Biochemist: This site on a protein-tyrosine-phosphatase from Actinomycetota mixes acidic and basic side chains with hydrophobic ones, across helix, loop and strand. How does an antibody Fv cover such a surface without stranding a charge or pressing like charges together?

The target sequence is: MNFKEIKSISVVCAGNICRSPIGEVVLRDRLDKAGLDIFVDSAGTGNWHEGEDANAKTVKVLRESGYEIAHTARQFKKQWFEERDLILVMDQDNLKNMLAIAPKEHAHKIQLMKKFDPKLNDLDDDHEDLIVPDPYHQPIDDFYEVLDMLEKAADGLVTLLKK

The starting Fv is: VH: EVQLQQSGPELVKPGASVKISCKTSGYSFIFYVIYWVKQSLGKSLEWIGGNDPKDGYTTYKQFFKGKATLTVDKSSSTAYMELRSLTSEDSAVYYCARDRNGQPFRMSFWGQGTSVTVSS VL: DIVMTQSQKFMSTSVGDRVSVTCKSSQNVGNLLAWYQQKPGQSPKALIYSASNRASGVPDHFTGSGSGTDFTLTISNVQSADLAEYFCQQYRNNPATFGGGTKLEIK

Computed backbone of the complex, before any changes:
């Protein structure tokens, strides 16, 4: 993957209310601090939350950790595969669902976000440690764990983008 | 290098319309919302609205609905704002702007401005 | 709409001084607050994002602080090149709104 050519990134989970909004906010923060001109957004594989704000626990965890969020959920559009240079998914189900609709020439753009954590980059794509668990039905502590995972992955990714 | 190059000054009569262009270069046009901002002489900045080239979605500050129309031309990487039914209240410098990383409503790069003077 | 208030419209200072430009929002905007500098005859230039993060190429004598509703842009060791008008802007809510501006004159 040629990191110098990445100018646009989308973070994708199932509903775009819990995990991918955290990934978007964290990654944008790191890109701003690194002075990198790279577009970031987020989306869901499904449409059932379109138009909704981020989950209340997502908002709370981000704000208590020094971030801010303004978010409206949306479904990933097939045309965006051509427009995005990198598409970061939260788990193997997201990966499978995105690969099912991706044009063959763009499938390589889809990556598990946790592979960018330097401690996890050598793992095979089917490894359970590459999962960012869906916290939707879980207590707020699970949302803090998601935040920690995505911060480590975002730090690793930004290090590669700076080279 | 990111550049937003606006069209030149306009001197127009009350009741007329004007269309301001914002030609972009140095980045992929379709990723970023283009925002428009008004600055009356010696006054603050006022957000007019934004246009997302990806799908044509536009937002307007309520006051500017019916006054301003925002469009884009993807083939020329150019955003446009048309102001209609001009009055002396519309005399201002108008800017286009976009964000660095796609943060909604933030404006990192600004055009040079287009002066519009409405005079009888 | 969120009203952004810069209570001082005009400030006069001298080279080497420390100046604080204040901004108050009518609602909590968290840290989604920017500062812009506009020199005479020029378009606005971004100085600060996220209340305290300097934009690329901005000298470190510009410092942003605050969160929620009260924000400050501090210019330490003012230089003649800092002659400008300074605007705050919230970007938390649609529509985006700007403060009325603070014009800094240097003697």
């Amino acid at each position: 993957m040629n990191f110098k050519e990445i100018k646009s990134i989308s973070v994708v989970c199932a509903g775009n209310i819990c995990r991918s909004p955290i990934g978007e906010v964290v990654l944008r923060d790191r890109l701003d601090k690194a002075g990198l001109d790279i577009f970031v957004d987020s989306a869901g594989t499904g449409n059932w939350h379109e138009g909704e704000d981020a989950n209340a626990k997502t908002v709370k965890v981000l704000r208590e950790s020094g971030y801010e969020i303004a978010h409206t959920a949306r479904q990933f559009k097939k045309q965006w595969f051509e427009e995005r240079d990198l598409i970061l998914v939260m788990d193997q189900d997201n990966l499978k669902n995105m690969l099912a609709i991706a044009p063959k020439e763009h499938a390589h753009k889809i990556q598990l976000m946790k592979k960018f954590d330097p401690k996890l980059n050598d793992l095979d794509d089917d490894h359970e440690d590459l999962i960012v668990p869906d916290p939707y039905h879980q207590p707020i502590d699970d949302f803090y764990e998601v935040l920690d995972m995505l911060e480590k992955a975002a730090d690793g990714l930004v290090t590669l983008l700076k080279k | 290098e990111v550049q937003l190059q606006q069209s030149g000054p306009e001197l127009v009569k009350p009741g007329a319309s004007v269309k301001i262009s914002c030609k972009t270069s140095g980045y992929s046009f379709i990723f970023y919302v283009i925002y428009w901002v008004k600055q009356s002489l010696g006054k603050s900045l006022e957000w007019i609205g934004g246009n997302d080239p990806k799908d044509g979605y536009t937002t307007y500050k309520q006051f500017f609905k019916g006054k301003a129309t925002l469009t884009v031309d993807k083939s020329s990487s150019t955003a446009y704002m048309e102001l209609r039914s001009l009055t002396s209240e519309d005399s201002a410098v108008y800017y286009c702007a976009r964000d660095r990383n796609g943060q909604p409503f933030r404006m990192s790069f600004w055009g040079q401005g287009t002066s519009v003077t409405v005079s009888s | 709409d969120i009203v952004m208030t810069q209570s001082q419209k005009f400030m006069s200072t001298s080279v080497g001084d420390r100046v604080s430009v204040t901004c108050k929002s009518s609602q909590n905007v968290g840290n989604l607050l920017a500062w812009y500098q506009q020199k005479p005859g020029q378009s606005p230039k971004a100085l600060i994002y996220s209340a305290s993060n300097r934009a690329s190429g901005v000298p470190d004598h510009f410092t942003g602080s605050g969160s929620g509703t009260d924000f400050t842009l501090t210019i330490s060791n003012v230089q003649s090149a800092d002659l400008a008008e300074y605007f705050c802007q919230q970007y938390r809510n649609n529509p985006a709104t700007f403060g009325g501006g603070t014009k800094l004159e240097i003697k």

Structural biologist: Every structure and outcome here comes from computation, not from experiment. Numbering runs sequentially along each chain, and antibody residues carry the label VH or VL. At the start, CDR-H3 lies against target Asp32 and Gly35 to Val40, CDR-H1 meets target Phe39 and Glu83, and CDR-L1 reaches target Glu68. Each mutant is compared with the working design, the best so far.

Biochemist: Does the VH Asn101 to Glu mutant hold the target more tightly?

Structural biologist: Seemingly not; its predicted grip loosens greatly. This CDR-H3 Asn rests against target Arg28 and hydrogen-bonds to Asp32 and the Ile38 backbone, while its own backbone pairs with that of target Val40. The mutant cannot be placed reliably. I infer that a carboxylate is unwelcome so near target Asp32 and Asp37.

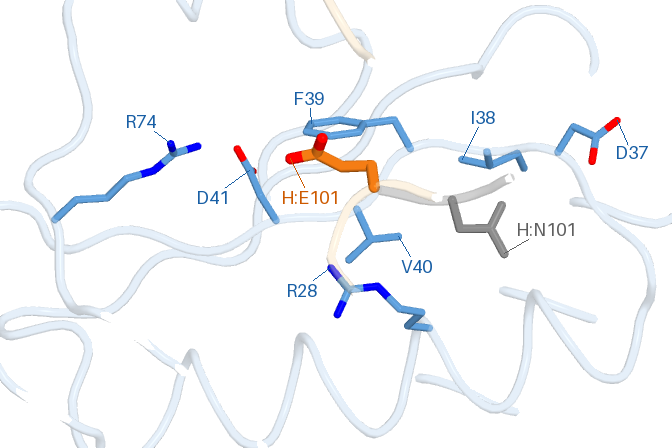
VH Asn101 to Glu is laid onto the earlier pose, with the old side chain gray, the new one orange, and target residues including Arg28, Asp37, Ile38 and Val40 blue. These views use one predicted model apiece and draw its polar contacts as dashes; some don't hold up in repeat predictions, and the text doesn't count them.

Biochemist: Does a mutant combining VH Arg100 to Lys, VH Arg106 to Glu and VL Gly30 to Tyr lose affinity?

Structural biologist: Yes, much predicted affinity is lost, and no dependable pose remains. VH Arg100 normally hydrogen-bonds to the target's Gly35 backbone and lies against Asp37, VH Arg106 forms a salt bridge with target Asp32, and VL Gly30 grazes target Glu68. Charge reversal at the bridge is a plausible cause, but the edits aren't separated.

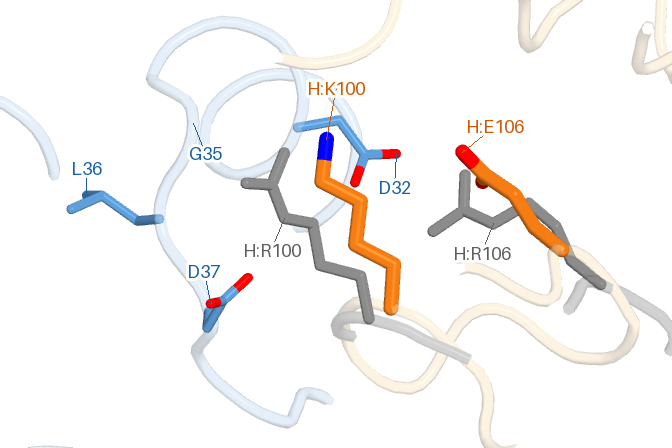
VH Arg100 to Lys and VH Arg106 to Glu are laid onto the earlier pose beside target Asp32, Gly35, Leu36 and Asp37.

Biochemist: Judge VH Arg106 to Asn alone: does binding drop?

Structural biologist: Yes, predicted binding drops. The new pose is uncertain, but a short, neutral amide cannot replace the salt bridge to target Asp32.

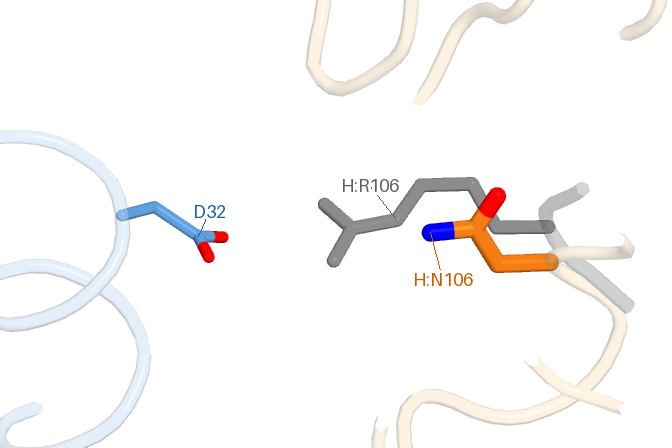
VH Arg106 to Asn is shown with target Asp32.

Biochemist: Could VH Phe109 to Gly weaken the interaction?

Structural biologist: Yes, it is expected to weaken it severely, leaving no clear binding mode. The ring sits against target Asp37. Glycine removes that surface and may also make CDR-H3 floppier.

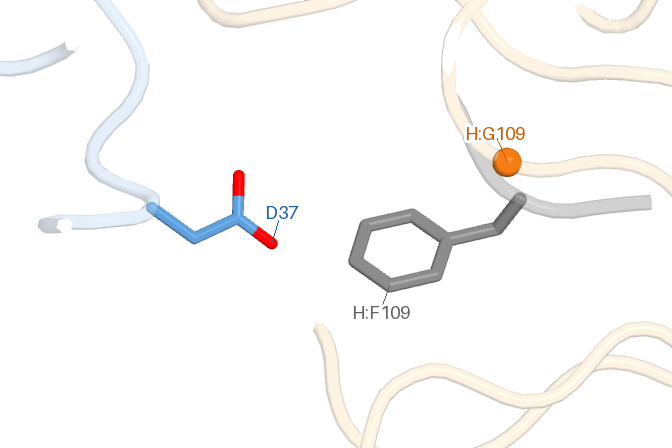
VH Phe109 to Gly is shown with target Asp37.

Biochemist: Assess whether VL Asn53 to Leu damages binding.

Structural biologist: It doesn't; predicted binding improves. In CDR-L2, Asn only brushes target Lys33, whereas Leu settles against both Asp32 and Lys33 on the target helix. Charged residues have nonpolar carbon stems, which Leu probably covers. This becomes the working design.

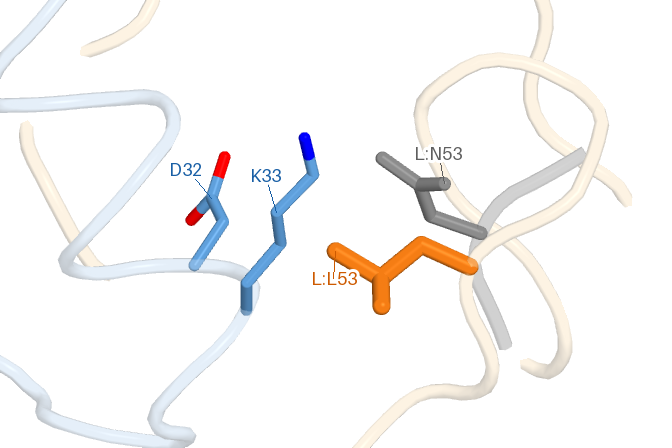
VL Asn53 to Leu is shown with target Asp32 and Lys33.

Biochemist: With VH Tyr32 to Phe, VL Val29 to Ile and VL Leu53 to Ile, does the Fv hold on more tightly?

Structural biologist: Seemingly not; its modelled grip loosens sharply, and its placement is unresolved. VH Tyr32 contacts target Phe39 and hydrogen-bonds to its backbone, presumably through the hydroxyl that Phe lacks. Ile could also spoil the fit of VL Leu53 on the helix, while VL Val29 has no consistent contact to lose. No single edit can be blamed.

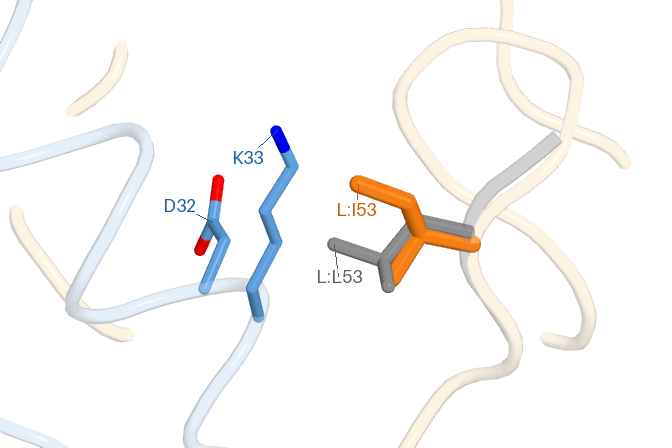
VL Leu53 to Ile is shown with target Asp32 and Lys33.

Biochemist: Does the VH Pro104 to Asp mutant lose affinity?

Structural biologist: Yes, the predicted loss is large, with no trustworthy pose. This proline makes no lasting target contact, so contacts don't explain it. Perhaps its ring shapes CDR-H3, or the added charge is unfavorable.

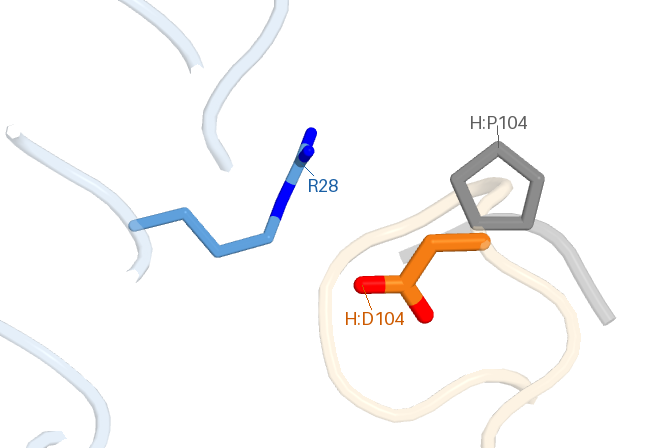
VH Pro104 to Asp is laid onto the earlier pose near target Arg28.

Biochemist: Take VH Phe31 to Leu: does binding drop?

Structural biologist: No, computed binding climbs. In CDR-H1, Phe touches target Ser8, Phe39 and Glu83; Leu keeps Ser8 and Phe39 and gives up Glu83. The contacts alone don't explain the gain, though a smaller hydrophobic group may fit more comfortably. The working design adopts it.

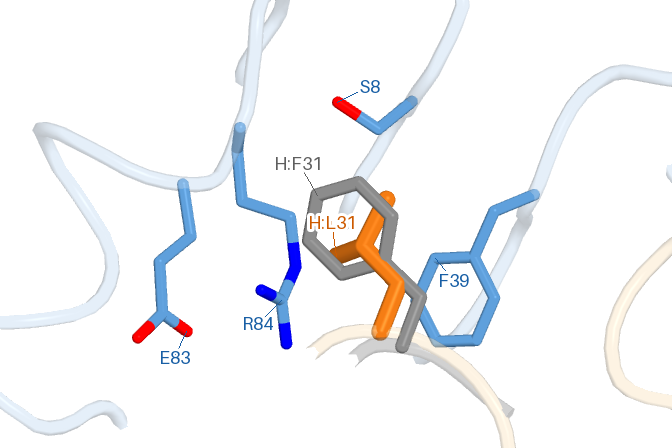
VH Phe31 to Leu is shown with target Ser8, Phe39, Glu83 and Arg84.

Biochemist: Could VH Leu31 to Glu, VH Tyr32 to Arg and VL Leu32 to Ile together weaken the interaction?

Structural biologist: Yes, they are predicted to weaken it greatly, and no convincing complex emerges. Both VH residues normally lie against target Phe39, and VL Leu32 against target Glu68. Surrounding a hydrophobic ring with charges could be costly, although this mutant doesn't isolate that effect.

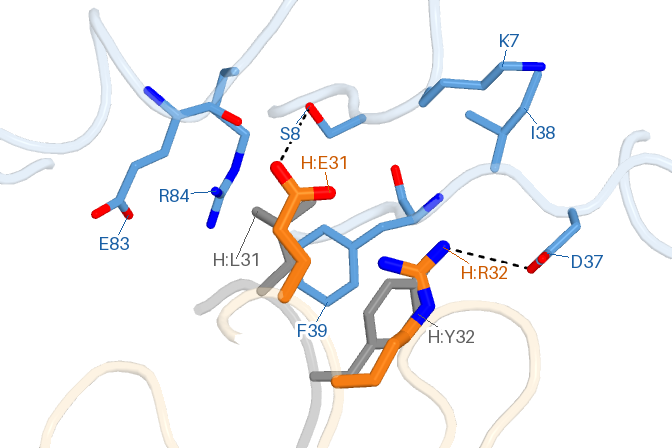
VH Leu31 to Glu and VH Tyr32 to Arg are shown with target residues including Ser8, Asp37, Phe39 and Glu83.

Biochemist: Assess whether combining VH Tyr32 to Leu, VH Lys54 to Trp and VL Leu32 to Lys damages binding.

Structural biologist: It does; predicted binding suffers badly, and the new contacts can't be assigned. Replacing VH Lys54 in CDR-H2 removes a positive charge near target Arg74, but adds a bulky ring. Meanwhile, the hydrogen-bonding partner of target Phe39 and the nonpolar partner of target Glu68 are both replaced. Any of these could contribute.

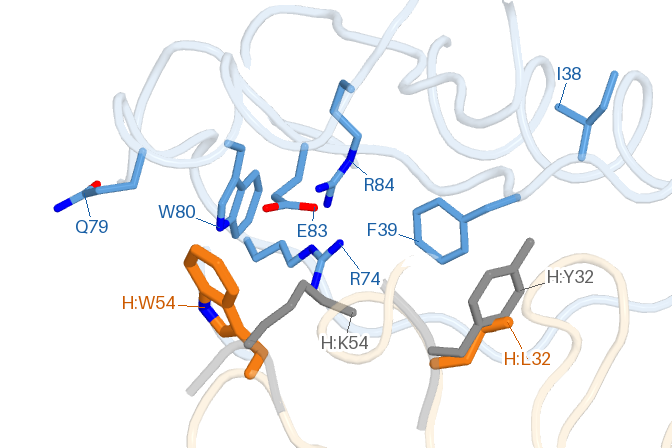
VH Lys54 to Trp and VH Tyr32 to Leu are shown with target residues including Phe39, Arg74, Trp80 and Glu83.

Biochemist: Does the VH Asn101 to Leu mutant hold on more tightly?

Structural biologist: Seemingly not; its predicted grip stays similar. In the working design, Asn hydrogen-bonds to the backbone of target Leu36 and Ile38. Leu trades those bonds for broader packing, against target Arg28, Leu31, Asp32, Asp37 and Ile38, and keeps the backbone pairing with Val40.

Elsewhere, salt bridges form from VH Asp52 to target Arg74 and from VH Arg100 to target Asp32. However, VH Tyr32 and VH Arg100 lose their bonds to the target backbone, and VH Lys54 approaches the like-charged target Arg84. Gains and losses apparently cancel, and Asn stays.

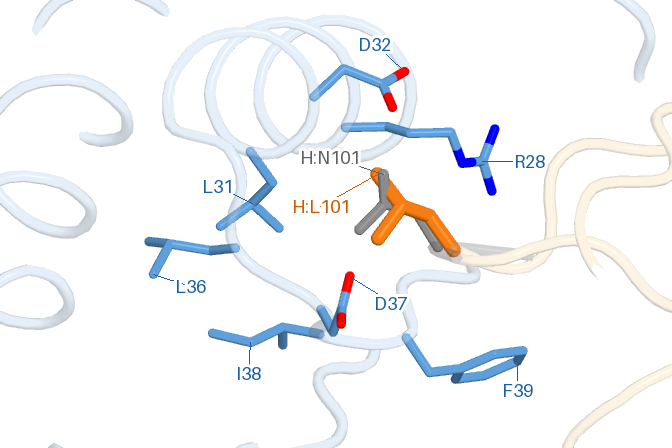
VH Asn101 to Leu is shown with target residues including Arg28, Leu31, Asp32, Asp37 and Ile38.

Biochemist: Does a mutant with VH Lys54 to Ser, VH Phe105 to Leu and VH Ser108 to Ala lose affinity?

Structural biologist: No, it gains predicted affinity. The positive charge beside target Arg74 is gone, Ser just skims target Glu83, and VH Asn101 gains packing against target Ile38. Neither edited CDR-H3 position contacts the target consistently, before or after. Relief of repulsion is plausible, but so is an effect on loop shape. All three edits enter the working design.

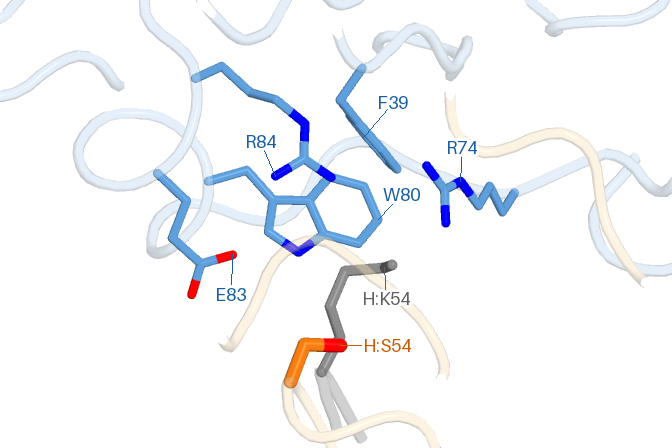
VH Lys54 to Ser is shown with target residues including Arg74, Glu83 and Arg84.

Biochemist: Judge VH Tyr32 to Phe with VL Gly30 to Tyr and VL Ala55 to Tyr: does binding drop?

Structural biologist: Yes, modelled binding drops. VH Phe32 still meets target Phe39 but lacks the backbone hydrogen bond. VL Tyr30 reaches target Arg63 and Glu68, while VL position 55 remains without a steady contact. VH Arg100 gains a salt bridge and other contacts with target Asp32, but VL Leu53 leaves that residue, and VH Asn101 loses its packing against target Ile38. The missing hydroxyl may matter, though it isn't the only change.

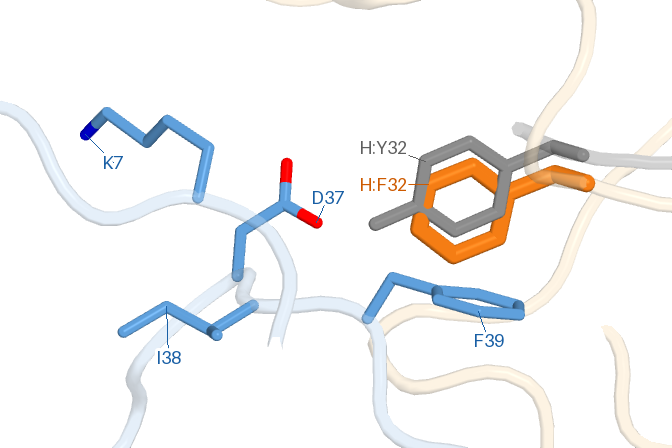
VH Tyr32 to Phe is shown with target Lys7, Asp37, Ile38 and Phe39.

Biochemist: Could VH Arg106 to Asn weaken the interaction in the present working design?

Structural biologist: Yes, the predicted weakening is large. Asn makes no stable target contact, so the bridge to target Asp32 disappears. VH Arg100 also comes off target Asp37, and VL Leu53 off target Asp32. New hydrogen bonds, from VL Tyr49 to the target's Asp32 backbone and from the VH Asn101 backbone to target Arg28, apparently don't compensate. The bridge may help seat its neighbors.

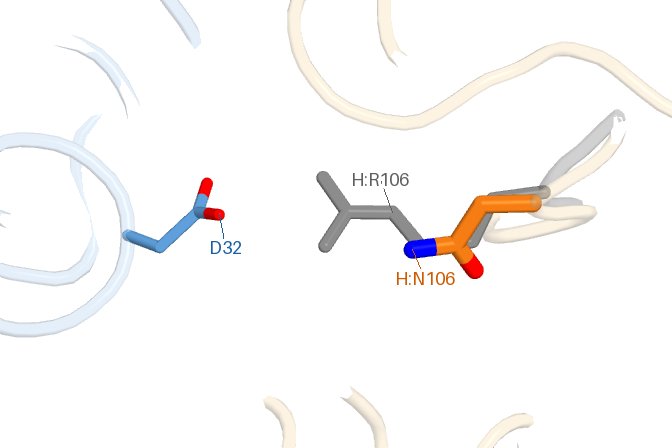
VH Arg106 to Asn is shown beside target Asp32.

Biochemist: Assess whether VL Leu32 to Ile alone damages binding.

Structural biologist: It doesn't; predicted binding is about the same, and Leu stays. Both isomers rest against target Glu68. This suggests that the charged VH edits accompanying it earlier account for that mutant's loss.

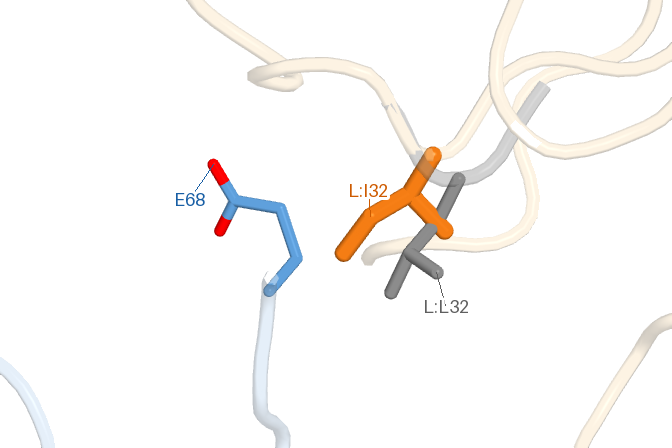
VL Leu32 to Ile is shown with target Glu68.

Biochemist: Which design comes out best overall?

Structural biologist: The working design carrying VL Asn53 to Leu and, in VH, Phe31 to Leu, Lys54 to Ser, Phe105 to Leu and Ser108 to Ala. It is predicted to bind far better than the start, with a confidently modelled interface.

Its sequence is: VH: EVQLQQSGPELVKPGASVKISCKTSGYSFILYVIYWVKQSLGKSLEWIGGNDPSDGYTTYKQFFKGKATLTVDKSSSTAYMELRSLTSEDSAVYYCARDRNGQPLRMAFWGQGTSVTVSS VL: DIVMTQSQKFMSTSVGDRVSVTCKSSQNVGNLLAWYQQKPGQSPKALIYSASLRASGVPDHFTGSGSGTDFTLTISNVQSADLAEYFCQQYRNNPATFGGGTKLEIK

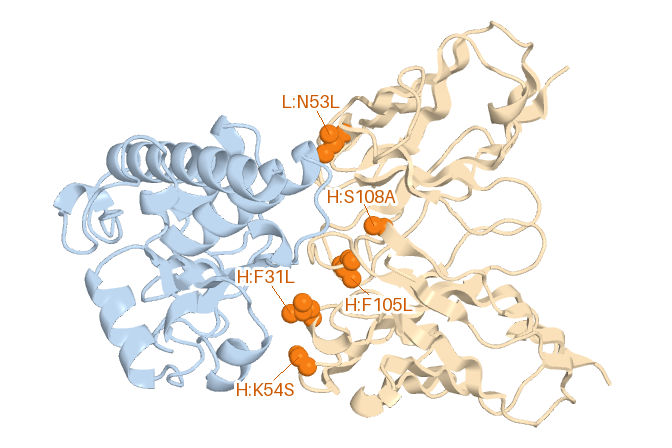
The whole final complex is shown with the target pale blue, the Fv pale orange, and side chains that differ from the start as orange spheres.

Biochemist: So what does this target want from a binder?

Structural biologist: The predictions favor a CDR-H3 that meets the target's acids with arginines: VH Arg106 bridging to target Asp32, and VH Arg98 bridging to target Asp37, against which VH Arg100 and the VH Phe109 ring also lie. VH position 101 pairs with the target's Val40 backbone and accepts neutral Asn or Leu.

Around that core, they favor VH Leu31 and VH Tyr32 at target Phe39, although the tyrosine is never changed alone. They also favor VL Leu53 on target Asp32 and Lys33, and Leu or Ile at VL position 32 beside target Glu68, which forms a salt bridge with VL Arg92. A small, neutral VH residue 54 may suit the neighborhood of target Arg74. They argue against acids at VH positions 101 and 104, against removing the VH Phe109 ring, and against giving up the long, positive side chain of VH Arg106.